Researcher: The target is UPF0102 protein HY044_01295 from the Patescibacteria group.

Target sequence: MKQENKLKGSKGENIARVYLQNKGYKIIDQNFENKFGELDLIMSKENTLIFIEVKLKTGDDFGSPEEMINSHKLRQIQNTGVSYLQKFPEIDNLYAQKQIDAVCIVLGPKGKVIRINHYENITF

Starting minibinder: MITVKVEIEGVEFRLRFSEELLGIEDIDVALVEIESEKDTGITLTALEIYNLPDPNPNEMFIIFVDYIDEDGEEEYADQLVYKEDQ

Predicted starting complex, target first:
């Protein structure tokens, strides 16, 4: 079965997308950008639309949400997400709940994936 | 050595590769043993392979494949696969 053309994205975004697809998430959009900001991945699961920020790290770093996304970045994602829903009201209508998640991917020195941390529904 | 099966355009390919190739972008396919169950005219041209750490880093892999299809067009696929018992 042919796959769709390769989605553009960084290494981390592609790893996160496939990782989440295997957990039942469906891809809606990737690398959305407008004058308000950027959204790395937009996915859904059941009734929830999820804006996902992806961070790829090398080494044995922490993965807490506060260390991944500061309040300024979170507000940027929130604002860009509102703009996305205004541009695509059909998507807004399909998913009753919206949330912001973060995915941190940690690589070892040789490029192996040491861990993937998924933080659901982050707020400040 | 790690062995996995991937399905590309309905054709099953068996890939056997060293764990040292994990995380390398644009793996040279000459470094990977590639077998298919039938000759379809599909040519794999590049690979990128990542382990998944949960539940076990040696059990599941994400495979990104660049290939040329039977019509000569450049194509892309990705798939999560399990290590075979080999």
């Amino acid at each position: 079965m042919k796959q769709e053309n390769k989605l553009k994205g960084s290494k981390g975004e592609n790893i996160a997308r496939v990782y989440l697809q295997n957990k039942g998430y469906k891809i809606i959009d990737q690398n959305f950008e407008n004058k308000f900001g950027e959204l790395d991945l937009i996915m859904s699961k059941e009734n929830t639309l999820i804006f996902i920020e992806v961070k790829l790290k090398t080494g044995d770093d922490f993965g807490s949400p506060e260390e991944m996304i500061n309040s300024h970045k979170l507000r940027q994602i929130q604002n860009t997400g509102v703009s996305y829903l205004q541009k695509f009201p059909e998507i807004d209508n399909l998913y009753a709940q919206k949330q912001i998640d973060a995915v941190c991917i940690v690589l070892g020195p040789k490029g192996k994936v040491i861990r993937i941390n998924h933080y659901e529904n982050i707020t400040f | 050595m790690i062995t996995v099966k991937v399905e590309i355009e309905g054709v099953e390919f068996r890939l056997r590769f060293s764990e040292e190739l994990l995380g390398i972008e644009d793996i040279d396919v000459a470094l990977v043993e590639i077998e298919s169950e039938k000759d379809t005219g599909i040519t794999l041209t590049a690979l990128e392979i990542y382990n998944l750490p949960d539940p076990n880093p040696n059990e599941m892999f994400i495979i990104f494949v660049d290939y040329i299809d039977e019509d000569g067009e450049e194509e892309y696929a990705d798939q999560l696969v399990y290590k075979e018992d080999q």

Modeller: Every structure and outcome here comes from computation, not from an experiment.

Researcher: The first candidate makes two binder substitutions, N51L in strand 4 and I62W in strand 5. What happens?

Modeller: Predicted affinity decreases sharply. In the starting design, Asn51 hydrogen-bonds to the backbone of target Val113, and Ile62 rests against target Ile15 and Val18. The candidate cannot be placed reliably, so its contacts are unknown. Tryptophan may be too bulky for that hydrophobic helix face, but either substitution could be responsible. The starting design remains our working design.

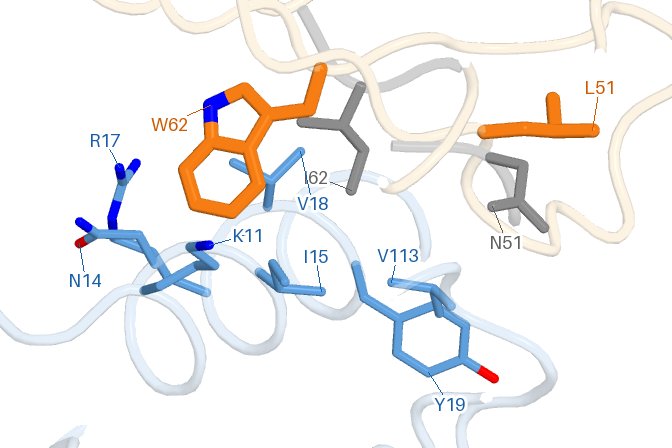
I62W and N51L near target Ile15, Val18 and Val113, with old side chains gray, new ones orange and target residues blue. Throughout, dashed lines are the polar contacts of just the one model drawn; the description keeps to bonds found in a majority of the models.

Researcher: What about F64Y in strand 5 with L80R in strand 6?

Modeller: There is a large decrease in predicted affinity, and both are discarded. Binder Phe64 lies against target Asn14 and Val18, and binder Leu80 against target Asn22. No trustworthy complex emerges for the candidate. Adding a hydroxyl and a charge could be costly where nonpolar side chains meet the helix.

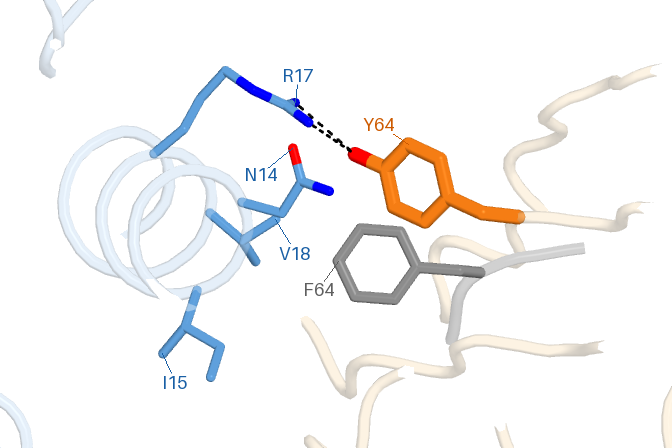
F64Y beside target Asn14, Ile15, Arg17 and Val18.

Researcher: And N51Q together with L80M?

Modeller: Predicted affinity increases, making this the working design. Binder Gln51 forms backbone-to-backbone hydrogen bonds with target Gly111 and Val113 and leans on Lys112. Binder Met80 keeps leucine's contact with target Asn22 and also reaches Tyr19. Meanwhile, binder Tyr50 trades target Val113 for Leu107 and Gly111, and binder Leu52 picks up Val113. Better backbone pairing and methionine's flexible reach are both plausible contributors.

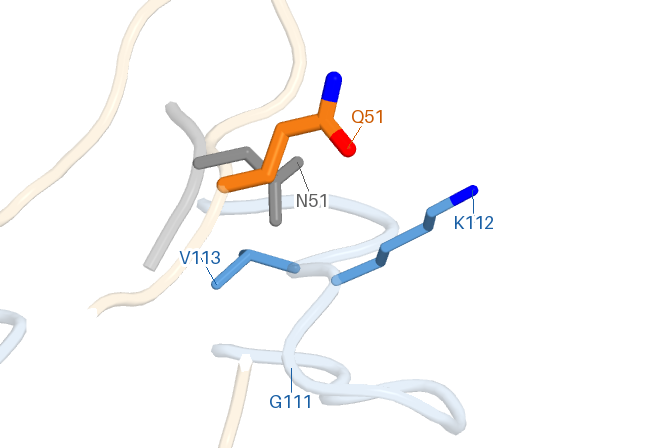
N51Q alongside target Gly111, Lys112 and Val113.

Researcher: How does G23L, in a loop, fare with D78T in strand 6?

Modeller: Predicted affinity decreases steeply, so neither stays. Binder Leu23 presses against target Lys110, which glycine only grazed. Binder Thr78 touches target Asn14 and Val18 but lacks aspartate's salt bridge to Arg17. The binder shifts and, despite new polar contacts, its Tyr50 loses target Ile15 and its Pro53 loses Arg115 and Ile116. The loop may need glycine's small size or flexibility.

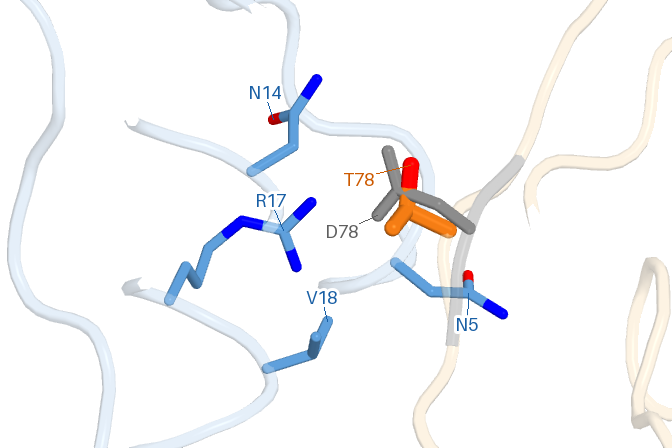
D78T near target Asn14, Arg17 and Val18, with the old binder laid onto the new pose.

Researcher: Suppose we combine E25V, in a loop, with M80L.

Modeller: Predicted affinity is essentially unchanged. Valine removes binder Glu25's salt bridge to target Lys11, while binder Leu80 retains target Asn22 but loses Tyr19. Neither lost contact appears essential, which cautions against crediting methionine alone for the earlier gain. We keep Glu25 and Met80.

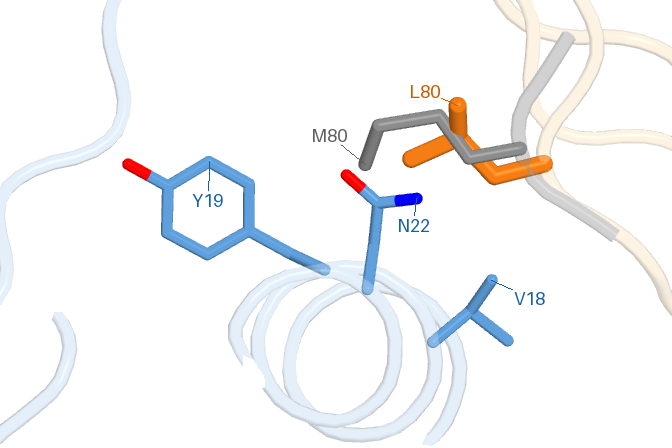
M80L beside target Val18, Tyr19 and Asn22.

Researcher: What do D66N in strand 5 and A77L in strand 6 do?

Modeller: They leave predicted affinity about level and are not retained. Neutralizing binder Asp66 removes its salt bridge to target Lys6. Binder Ala77 only brushed target Met1, and leucine finds no lasting partner. Binder Phe64 gains a contact with target Leu7. The salt bridge seems dispensable, perhaps because water competes for exposed charges.

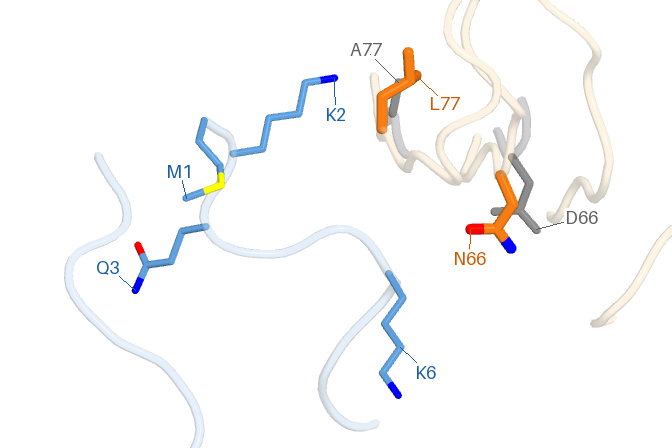
A77L and D66N near target Met1, Lys2, Gln3 and Lys6.

Researcher: How about Q51Y with D78S?

Modeller: No appreciable change in predicted affinity follows, so the working design stands. Binder Tyr51 preserves glutamine's contacts, as fits an interaction made largely through the backbone. Binder Ser78 hydrogen-bonds to target Arg17 in place of the salt bridge. Elsewhere, binder Pro53 moves from target Val113, Ile114 and Arg115 to Lys112, and binder Asp66 and Tyr76 engage target Lys8.

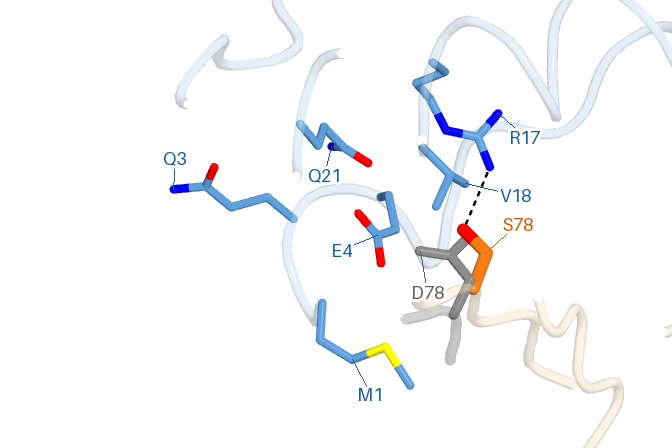
D78S near target Arg17, Val18 and Gln21.

Researcher: What comes of Y76Q and D78G, both in strand 6?

Modeller: This pair increases predicted affinity and joins the working design. Binder Tyr76 had a backbone hydrogen bond to target Gln3 and lay against Lys6, whereas glutamine only skims Asn5 and Lys6. Binder Gly78 gives up the bridge to target Arg17 and hardly reaches Val18. Those losses don't explain the gain. However, binder Phe64 now meets target Ile15, so smaller side chains may let the sheet settle against the helix.

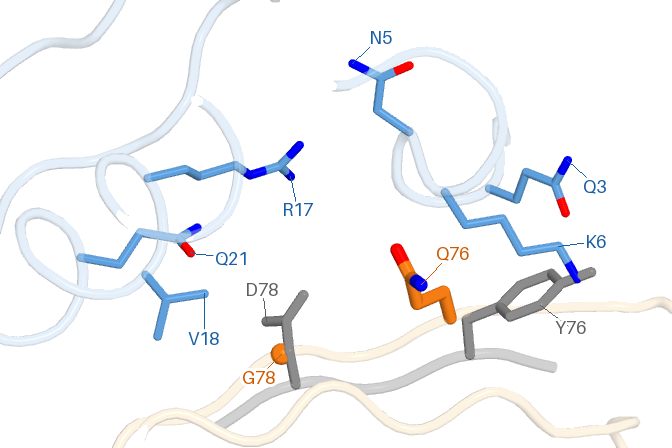
Y76Q and D78G near target Gln3, Asn5, Lys6, Arg17 and Val18.

Researcher: And I63V in strand 5 with E75F in strand 6?

Modeller: Predicted affinity increases, and both are carried forward. Binder position 63 has no persistent target contact with either residue. Binder Glu75 scarcely reached target Lys6, but phenylalanine lies against Lys2, Asn5 and Lys6. Lysine's hydrocarbon stem can accommodate an aromatic ring, making Phe75 the likelier contributor, though its effect isn't isolated.

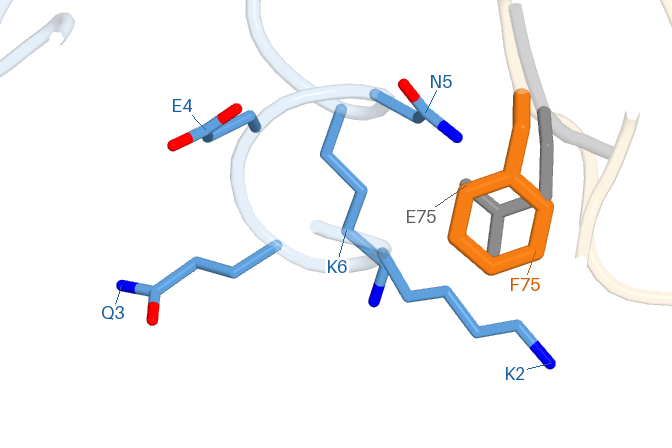
E75F beside target Lys2, Asn5 and Lys6.

Researcher: What about the loop substitutions L31K and L52V?

Modeller: Predicted affinity holds steady. Binder position 31 stays clear of the target, and binder Val52 touches target Val113 as leucine does, so a shorter hydrophobic side chain seems sufficient. Neither is adopted.

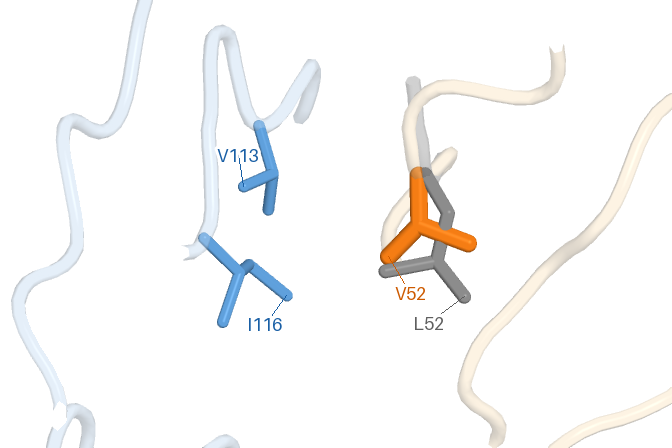
L52V near target Val113 and Ile116.

Researcher: And if L52V comes with D85P, near the binder's C-terminus?

Modeller: Again predicted affinity hardly moves, and we keep neither. Binder Val52 maintains the contact with target Val113. Neither aspartate nor proline at binder position 85 engages the target, which probably explains the tolerance.

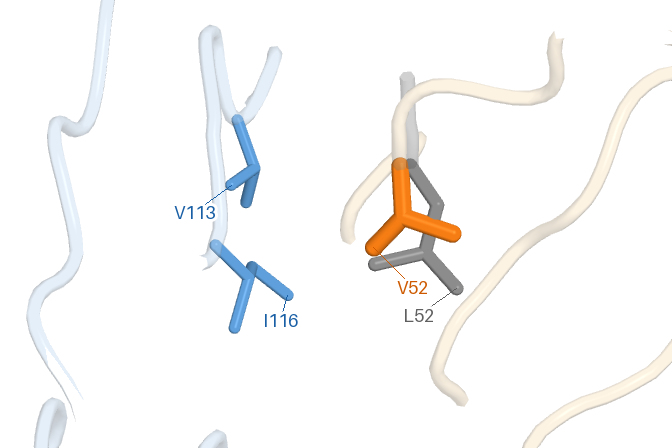
L52V, from the candidate containing D85P, near target Val113 and Ile116.

Researcher: What happens with E35I in strand 3 and G41D in a loop?

Modeller: Predicted affinity stays much the same. Neither binder position has a lasting target contact before or after. Binder Pro53 gains contact with target Arg115, without evident benefit, and the working design is unaltered.

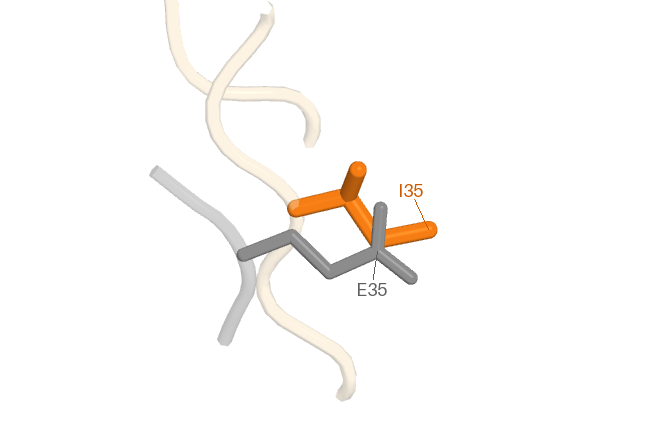
E35I, with no target residue close enough to be drawn.

Researcher: How does G23A do with F64W?

Modeller: Predicted affinity decreases greatly, and both are dropped. Binder Ala23 meets target Lys110, as leucine did. Binder Trp64 touches target Lys8, Asn14, Arg17 and Val18 and hydrogen-bonds to Asn14's backbone, but loses phenylalanine's contact with Ile15. A broader footprint need not be a better fit. The larger ring may sit poorly, or the loop may resent losing glycine.

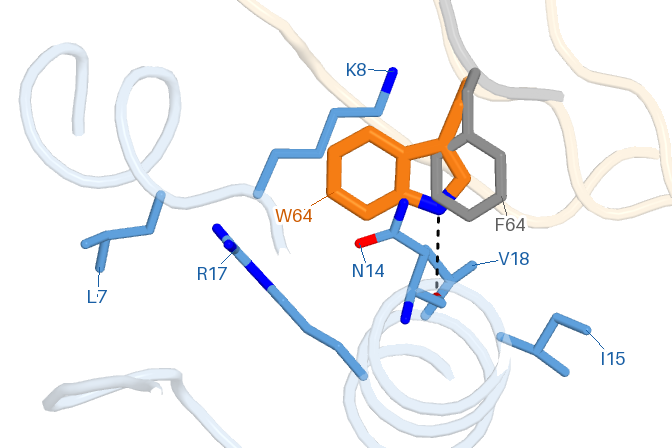
F64W among target Lys8, Asn14, Ile15, Arg17 and Val18.

Researcher: What about R14T and L15I in the binder's strand 2?

Modeller: They make little difference to predicted affinity and are left out. Threonine and isoleucine generally suit strands, but these binder positions don't engage the target with either the old or new residues.

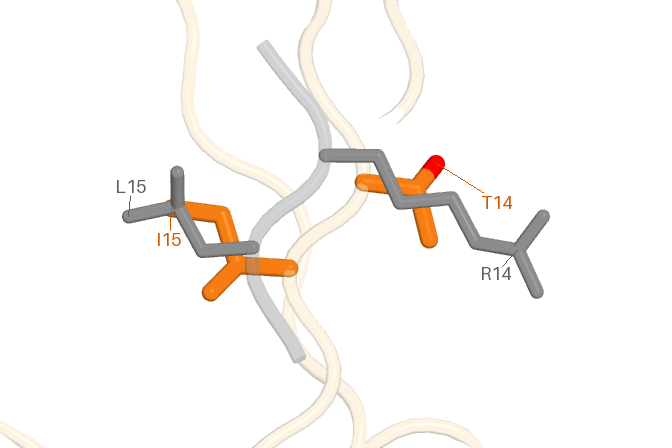
R14T and L15I, with no target residue near enough to show.

Researcher: And R14T paired with L52V?

Modeller: Predicted affinity is about the same, so nothing carries over. Binder Thr14 remains out of contact. Binder Val52 now only brushes target Val113 and Ile116, suggesting that leucine's firmer contact with Val113 contributes little.

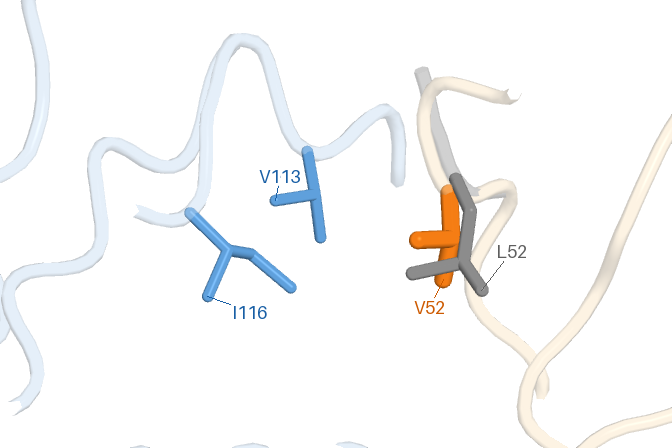
L52V, from the candidate containing R14T, near target Val113 and Ile116.

Researcher: What if Q51N and Q76Y restore those starting residues?

Modeller: Predicted affinity neither increases nor decreases appreciably. Binder Asn51 keeps the backbone bonds to target Gly111 and Val113, while losing contact with Lys112. Binder Tyr76 keeps the backbone bond that Gln76 now makes to target Asn5, adds contact with Lys8 and hydrogen-bonds to Asn14. Glutamine thus seems unnecessary at either position, unless opposing effects cancel. The working design retains both glutamines.

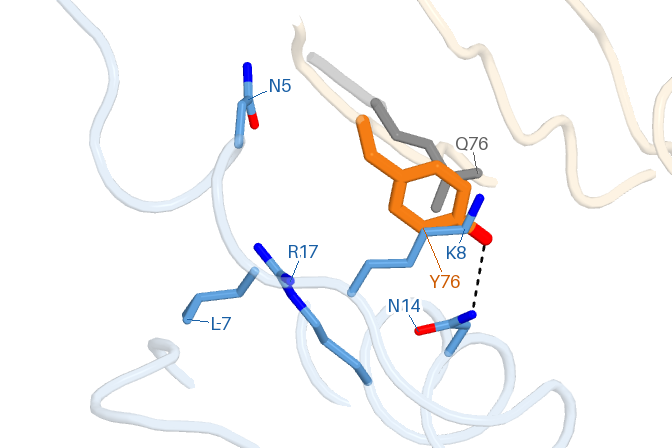
Q76Y near target Asn5, Lys8, Asn14 and Arg17.

Researcher: How do E25M and A77G fare?

Modeller: Predicted affinity decreases, and neither is kept. Binder Met25 only grazes target Lys11, where glutamate formed a salt bridge, and binder Gly77 loses alanine's faint contact with target Asn5. The candidate with Val25 tolerated losing that bridge, so its loss is an incomplete explanation. A second glycine beside binder Gly78 might loosen strand 6.

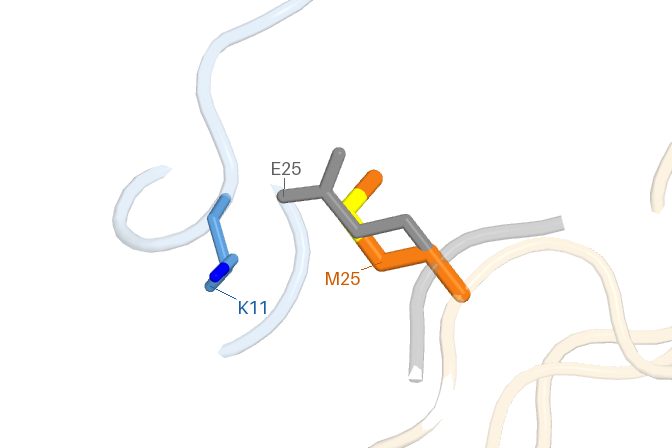
E25M beside target Lys11.

Researcher: Which design is best overall?

Modeller: The working design, carrying N51Q, I63V, E75F, Y76Q, D78G and L80M. Its modelled interface is confident, and predicted affinity increases greatly over the start.

Final sequence: MITVKVEIEGVEFRLRFSEELLGIEDIDVALVEIESEKDTGITLTALEIYQLPDPNPNEMFIVFVDYIDEDGEEFQAGQMVYKEDQ

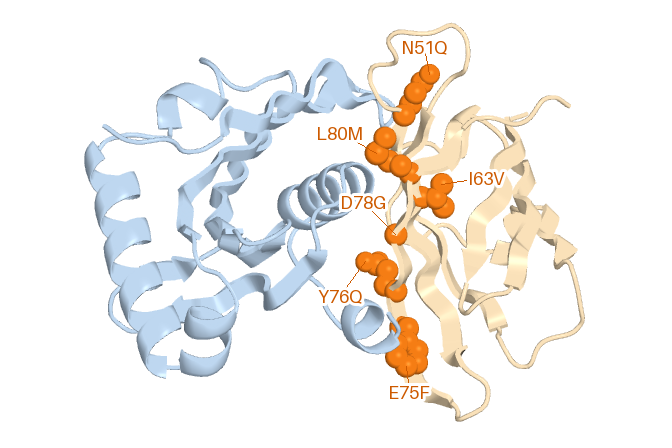
The whole final complex, with the target pale blue, the binder pale orange and side chains that differ from the start as orange spheres.

Researcher: What does this target want from a binder?

Modeller: The predictions favor nonpolar cover for the target helix carrying Ile15 and Val18. Binder Tyr50 meets Ile15, Ile62 and Phe64 meet both, and Met80 reaches Tyr19 and Asn22, with leucine tolerated there. They also favor backbone pairing from binder position 51 to target Gly111 and Val113, which asparagine, glutamine and tyrosine all support, followed by hydrophobic contact from Leu52 and Pro53.

Near the target's N-terminus, the favored arrangement is an aromatic ring at binder position 75 and a backbone bond from position 76. Binder Glu9 and Asp69 pair with target Lys2, Glu73 with Lys6 and Glu25 with Lys11, although several salt bridges could be lost without a predicted penalty. Binder position 78 does well as glycine.

The predictions argue against replacing binder Gly23, enlarging Ile62 or Phe64, combining Leu51 with Trp62, putting arginine at 80, or combining Met25 with Gly77. These warnings all come from paired substitutions, so individual blame remains uncertain.